The target was a BspA family leucine-rich repeat surface protein from an uncultured Fibrobacter species, possibly a single domain of it.

Target sequence: MNFIDVSKITDMSDLFSDEDLSQFAGDISQWDVSRVADMSRMFENSQFNGDISKWNVSKVTNMWGMFSGSQFTGDLNKWKVSDGTDMEDAFMDSALEKMGKIPKWYKPKEDFFGGEYVPDYTKNMLI

Starting binder: MEELLLQIKLAMKEAPPEVQSQFRKIYKNYKSGKINIKEFIQQIEKLLKEYGDEEGYKKFKKIVQ

The two are predicted to dock like this:
Amino acid sequence: MNFIDVSKITDMSDLFSDEDLSQFAGDISQWDVSRVADMSRMFENSQFNGDISKWNVSKVTNMWGMFSGSQFTGDLNKWKVSDGTDMEDAFMDSALEKMGKIPKWYKPKEDFFGGEYVPDYTKNMLI
Amino acid sequence: MEELLLQIKLAMKEAPPEVQSQFRKIYKNYKSGKINIKEFIQQIEKLLKEYGDEEGYKKFKKIVQ
């Protein structure tokens, strides 16, 4: 599917999350996603497991639930995700979560104070 | 059919909210079996012409040929 020109698209929310495309397995590794701002729920409950490691996601501001319930197991550690990106629930119930391989850049704001770390709150959330 | 559906959904992401709403109604009818694939394609074609998106319409015609 790399022949599809997506370079002008800014909203890819829920693109592969519905029943008809949740089984999608086409090659989209060469898509130019550099203008996309919204990837919320893009692969929610999806079987997609293609290579997206090279995507430029630096302008994405919303990754809410992006891989929630997803079977995706690829390596996203090379993605450069902006500090202000909403990534809440991005890997909830995902294959990556179950494997203990959530990307190192994943830092959801559990108590949303405008900062990334509230260590004492993290301990309290384990109760 | 995955290629066609993906390209239609991407085209709708660039459309005004009202056009996106009309697409969702047509798509729901297709998924529920109320219309077949031929009727779905025809209704999407009509939607793209009504919206006035000549580039999107031309891309759609290439896909269904």
């Amino acid at each position: 599917m790399n022949f599809i020109d997506v370079s002008k698209i800014t909203d890819m929310s829920d693109l592969f999350s519905d029943e008809d495309l949740s089984q999608f397995a086409g090659d989209i590794s060469q898509w130019d996603v550099s203008r996309v701002a919204d990837m919320s729920r893009m692969f929610e409950n999806s079987q997609f497991n293609g290579d997206i490691s090279k995507w430029n996601v630096s302008k994405v501001t919303n990754m809410w639930g992006m891989f929630s319930g997803s079977q995706f197991t690829g390596d996203l550690n090379k993605w450069k995700v902006s500090d202000g990106t909403d990534m809440e629930d991005a890997f909830m119930d995902s294959a990556l979560e179950k494997m203990g391989k959530i990307p190192k850049w994943y830092k959801p704001k559990e108590d949303f104070f405008g900062g990334e770390y509230v260590p004492d709150y993290t301990k309290n959330m384990l109760i | 059919m995955e290629e066609l559906l993906l390209q239609i959904k991407l085209a709708m992401k660039e459309a005004p909210p009202e056009v996106q709403s009309q697409f969702r109604k047509i798509y729901k009818n297709y998924k529920s079996g109320k219309i077949n694939i031929k009727e779905f394609i025809q209704q999407i074609e009509k939607l793209l012409k009504e919206y006035g998106d000549e580039e999107g319409y031309k891309k759609f015609k290439k896909i269904v040929q």

All structures and binding changes described here were predicted by computation, not observed in experiments.

K13R/Y27H appeared highly beneficial to predicted binding and became the template. On the binder's first helix, R13 kept the lysine's salt bridges to target D11 and D14 and hydrogen-bonded to the backbone of D11 as well as S13. Arginine's broad, charged tip plausibly suited this acidic loop. On the second helix, H27 kept the tyrosine's hydrogen bond to target D20 but lost the one to D18. Neither mutation could be credited alone.

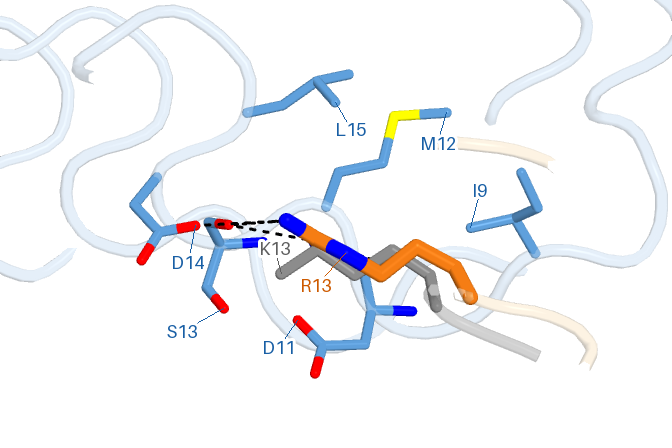
K13R beside target D11, S13 and D14, with the old side chain gray, the new one orange and target residues blue. These views use one predicted model apiece and draw its polar contacts as dashes; the description keeps to bonds found in a majority of the models.

With E2A/L6Q applied, binding was predicted to be greatly reduced, and the mutant could not be placed reliably on the target. Binder E2 had rested against target L21, while binder L6 had sat among M1, I4, L15, F16, L21, F24 and W31. A polar glutamine in that hydrophobic pocket was the likelier culprit.

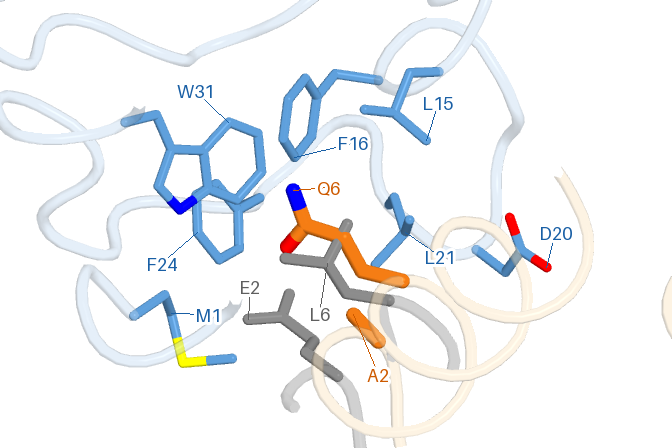
L6Q and E2A near target L15, F16, L21, F24 and W31, with the mutant laid onto the template's pose.

The E2M/E3F mutant was expected to bind far less avidly than the template. Binder M2 reached beyond target L21 to Q23 and F24, but the phenylalanine at position 3 touched only target M1, where the glutamate had also met target F3. Binder L6 lost touch with M1 and I4, suggesting a poorer fit against the target's N-terminus.

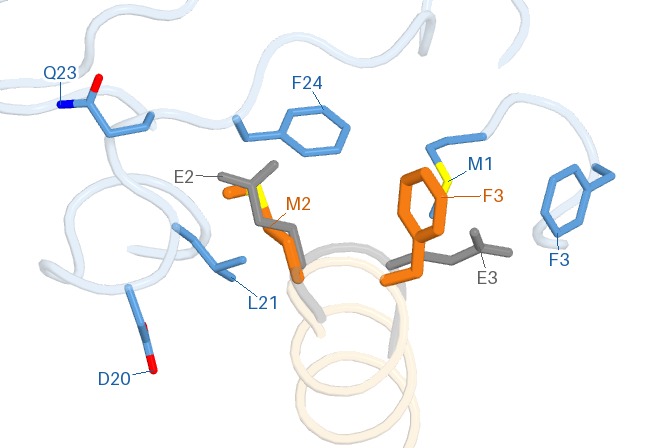
E2M and E3F with target M1, F3, L21, Q23 and F24.

With E2M/E14I, the binder's modelled hold loosened sharply. M2 again spanned target L21, Q23 and F24. Binder E14 had only grazed target D5, K8 and I9, whereas the isoleucine packed against I4, K8 and I9. Binder Q7 gained hydrogen bonds to target N2 and the F3 backbone, while binder E3 and L6 both left M1. The added contacts brought no net benefit, perhaps because the target's N-terminus sat differently.

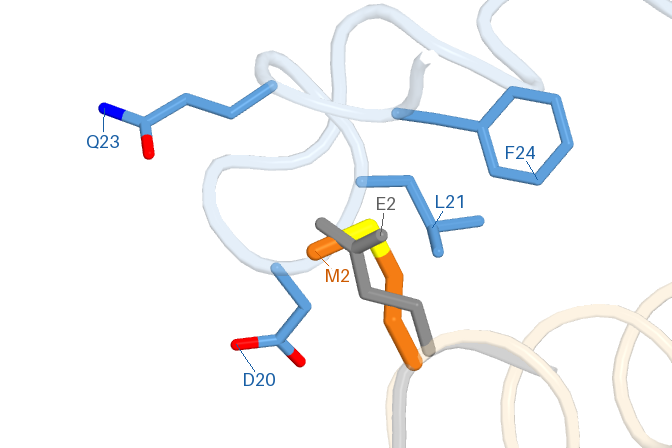
E2M beside target D20, L21, Q23 and F24.

E3F/E14I appeared strongly detrimental to predicted binding. The new phenylalanine lay against target M1 and N2 instead of M1 and F3, and binder I14 met target K8 and I9. Binder L6 again lost M1 and I4. Both mutations removed a negative charge, which might have been expected to help against an acidic target, but the pair proved unfavorable.

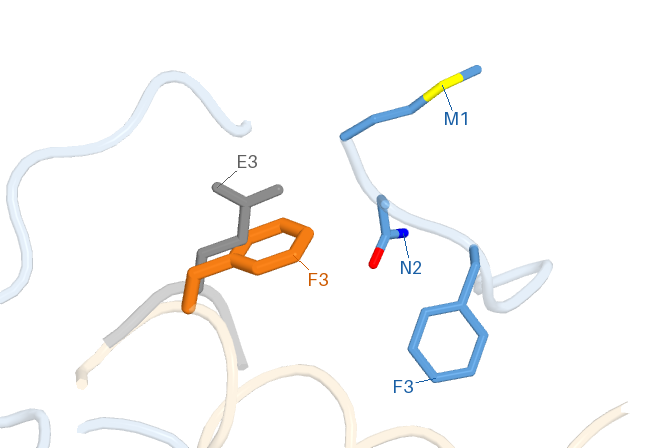
E3F beside target M1, N2 and F3.

With E2D/Y30H applied, computed binding was much reduced. The shorter binder D2 still touched target L21, and H30, on the second helix, gave up the tyrosine's faint contact with target D20. Binder L6 also lost I4, and binder K31 no longer packed against D20. These small changes did not readily explain so large a drop.

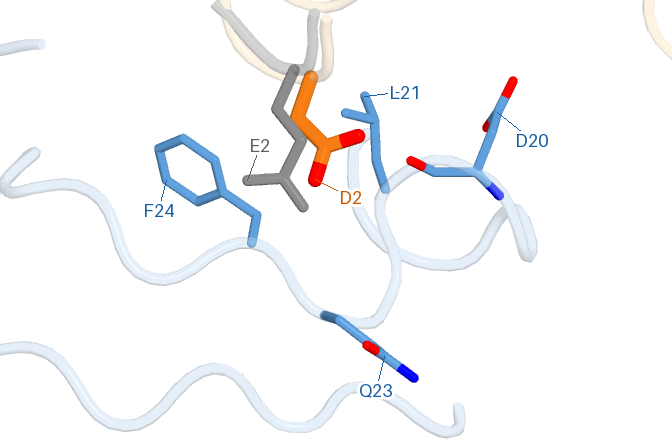
E2D near target D20, L21, Q23 and F24.

The E2M/E3K mutant was predicted to bind less avidly than the template. Binder M2 covered target L21, Q23 and F24 as before, while K3 kept target M1 but lost target F3. The penalty was smaller than with E2M/E3F, suggesting that a flexible, charged residue suited position 3 better than an aromatic ring.

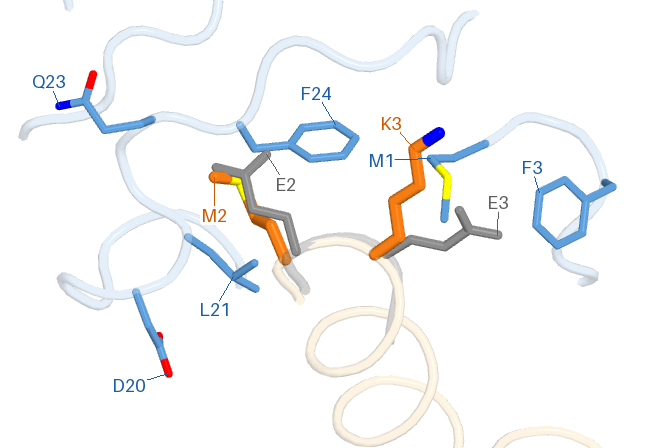
E2M and E3K with target M1, F3, L21, Q23 and F24.

With R13A/K31M, the predicted hold on the target loosened. Alanine could only pack against target I9, forfeiting the arginine's backbone hydrogen bonds and its salt bridges to D11 and D14. Binder M31 lay against target E19 and D20 but could not replace the lysine's salt bridge to D18. Removing positive charges from two acidic patches probably accounted for the decline.

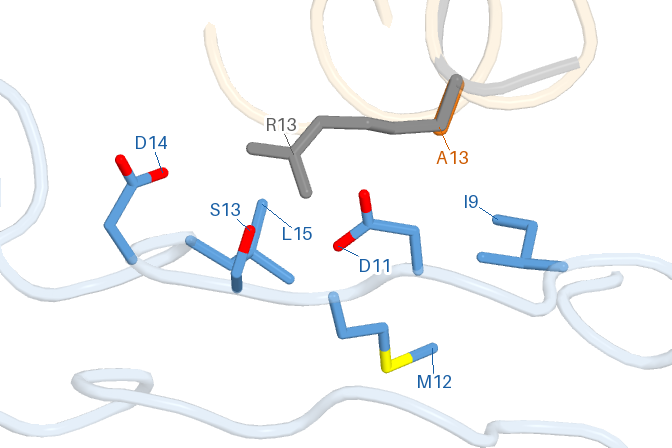
R13A beside target I9, D11, S13 and D14.

Q7R/H27Y appeared detrimental to modelled binding. Binder R7 kept the glutamine's contact with target I4 but lost F3, and a charged group may have had little to offer those nonpolar residues. The restored binder Y27 hydrogen-bonded to both target D18 and D20, where histidine had bonded only to D20, yet that did not make the pair an improvement.

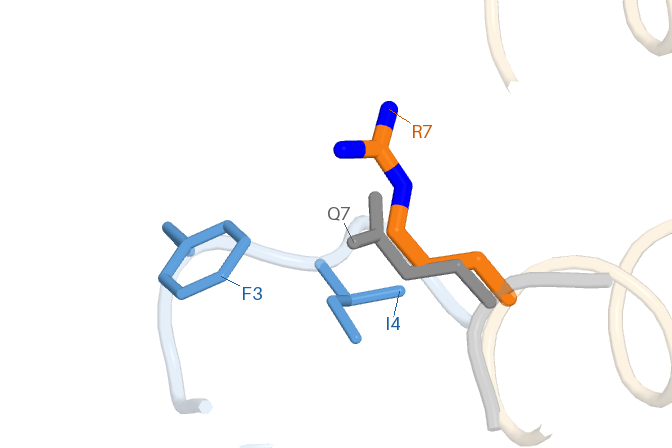
Q7R beside target F3 and I4.

With L6F/H27L applied, binding was expected to be severely reduced, and no dependable binding pose emerged. Phenylalanine was hydrophobic like the leucine it replaced, but may have been too bulky for the pocket lined by target L15, F16, F24 and W31. Leucine at binder position 27 could not supply the histidine's hydrogen bond to target D20.

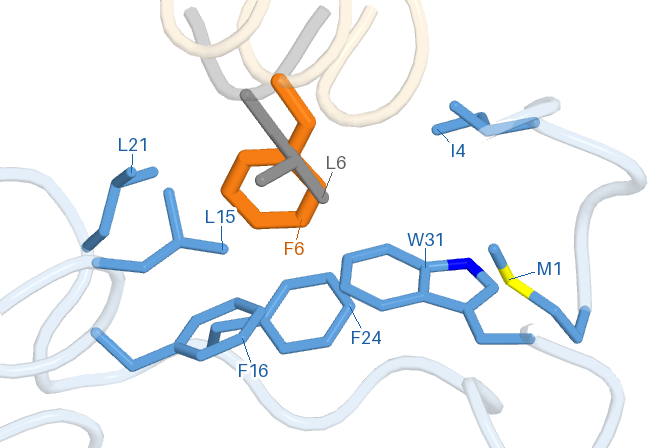
L6F among target L15, F16, L21, F24 and W31.

The L6I/R13N mutant was predicted to bind less avidly than the template. Binder I6 stayed in the pocket but lost target M1 and L15, perhaps because isoleucine branches closer to the backbone. Binder N13 preserved the hydrogen bonds to the target's D11 and S13 backbone but formed neither salt bridge. Pocket shape, charge or both could have mattered.

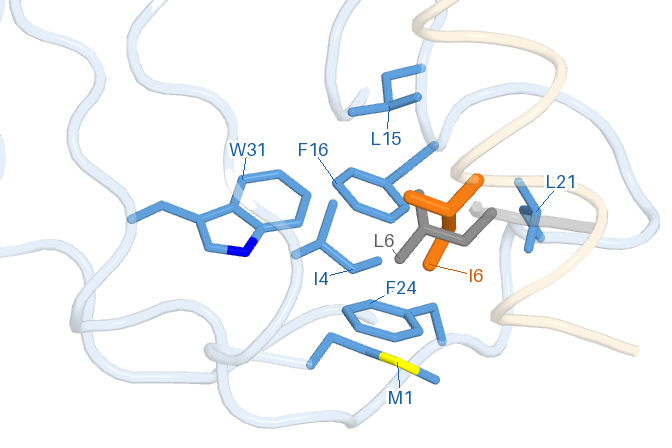
L6I among target M1, I4, L15, F16, L21, F24 and W31.

With L5K/Q7Y, the computed hold loosened drastically, leaving the binder's position uncertain. Binder L5 had packed against target D20, and binder Q7 against F3 and I4. Lysine near an aspartate and tyrosine near nonpolar residues both looked chemically reasonable, so the former contacts did not explain the result.

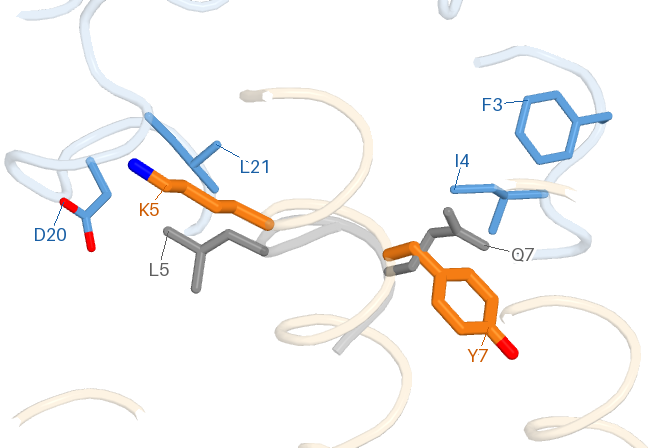
L5K and Q7Y near target F3, I4, D20 and L21.

E3F/K9E appeared highly detrimental to predicted binding. This time the phenylalanine retained both target M1 and F3. Binder K9 had formed a salt bridge with target D18, hydrogen-bonded to the L15 backbone and packed against L15 and L21, whereas E9 merely touched L15. Binder R13 also lost its salt bridge to D11. An acid placed near target D18 may have been repelled, though E3F had already featured in other poor mutants.

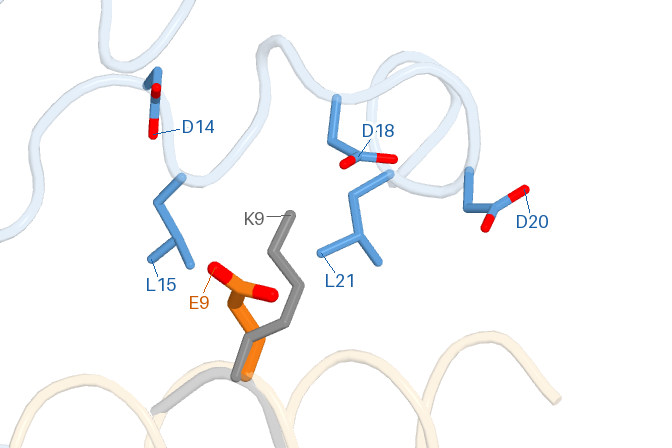
K9E near target D14, L15, D18, D20 and L21.

With L5K/R13K applied, modelled binding was greatly reduced, and no trustworthy complex was obtained. The mutations replaced the leucine lying against target D20 and the arginine bonded to D11, S13 and D14. Since K13 had engaged that loop in the starting design, suspicion fell more on L5K, which had now twice accompanied an uncertain pose.

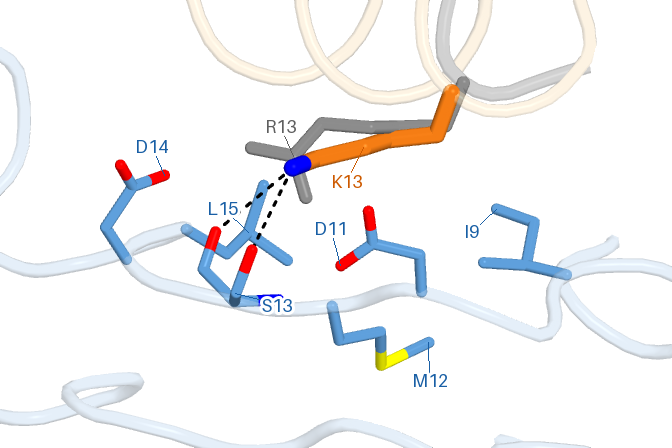
R13K beside target D11, S13 and D14.

The E2M/A11L mutant was predicted to bind more avidly than the template, and replaced it. Binder M2 extended the glutamate's L21 contact to target Q23 and F24, while binder K9 lost its contacts with L15. Neither alanine nor leucine at binder position 11 touched the target consistently, so any contribution there was presumably indirect, perhaps through helix packing. Methionine suited its largely nonpolar patch, but its earlier pairings showed that it did not guarantee a gain.

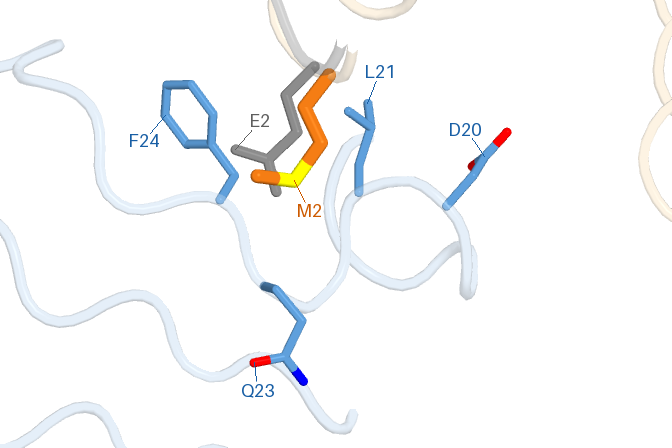
E2M beside target D20, L21, Q23 and F24.

With K9E/H27K, the predicted hold tightened, and this mutant became the template. Binder K9 had been forming salt bridges with target D18 and D20, whereas E9 only packed against L15. However, binder K27 traded the histidine's D20 hydrogen bond for a salt bridge to D18, and binder K31 gained one to D20. Binder R13 lost its D11 salt bridge but settled against M12 and L15. The second helix seemed to take over the charge pairing, which could explain why K9E fared better here than alongside E3F.

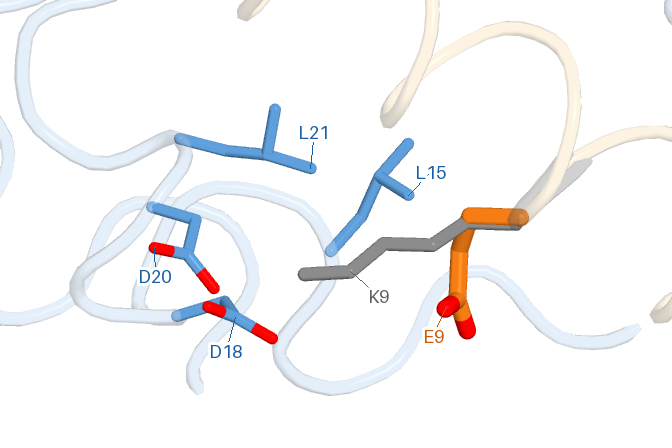
K9E near target L15, D18, D20 and L21.

E3I/R13S appeared very detrimental to computed binding, and the mutant found no reliable placement. Binder E3 had touched only target M1, but R13 had packed against I9, M12 and L15, hydrogen-bonded to the loop backbone and paired with D14. Serine probably lacked both the reach and the charge to substitute, although E3I may have contributed.

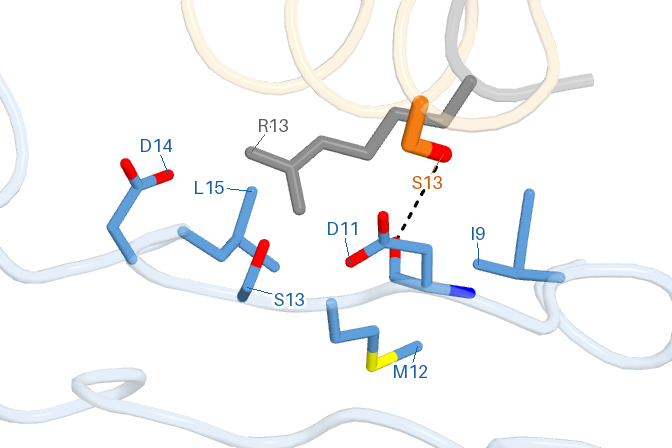
R13S near target I9, D11, M12, S13, D14 and L15.

With M2K/L6V applied, binding was predicted to be much reduced. Binder K2 kept only target Q23, losing L21 and F24, and the smaller V6 no longer reached target L15. Binder K31 also lost its salt bridge to D20. Thinner coverage of the hydrophobic patch was the likely cause.

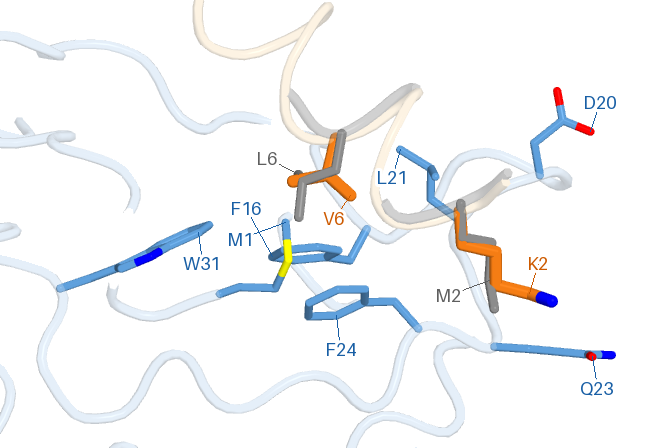
L6V and M2K with target F16, L21, Q23, F24 and W31.

The best design was therefore the template produced by K9E/H27K. Relative to the start it carried E2M, K9E, A11L, K13R and Y27K, and it was predicted to bind far better, with a confidently modelled interface.

Final binder: MMELLLQIELLMREAPPEVQSQFRKIKKNYKSGKINIKEFIQQIEKLLKEYGDEEGYKKFKKIVQ

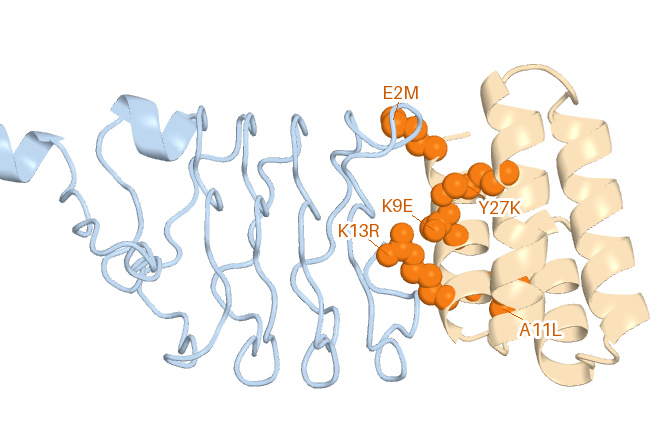
The final complex, with the target pale blue, the binder pale orange and side chains that differ from the start as orange spheres.

Overall, the predictions favored a hydrophobic core on the binder's first helix, flanked by positive charges. Binder L6 filled the pocket formed by target L15, F16, L21, F24 and W31, and the untested L10 covered I4, V6, I9, L15 and W31. At the rim, the best design had a flexible, nonpolar methionine at position 2, with L11 alongside it in the winning pair, and retained E3, L5 and Q7. The target's acidic loops favored long basic side chains: binder R13 for D14 and the nearby backbone, and binder K27 and K31 for D18 and D20. Glutamate at position 9 was favored only together with K27.

The predictions disfavored mutants with a polar, aromatic or beta-branched residue at binder position 6, a short neutral one at 13, lysine at 5, or hydrophobic replacements for E3 and E14. Because every mutation was tested in a pair, these preferences remained inferences that could depend on the partner.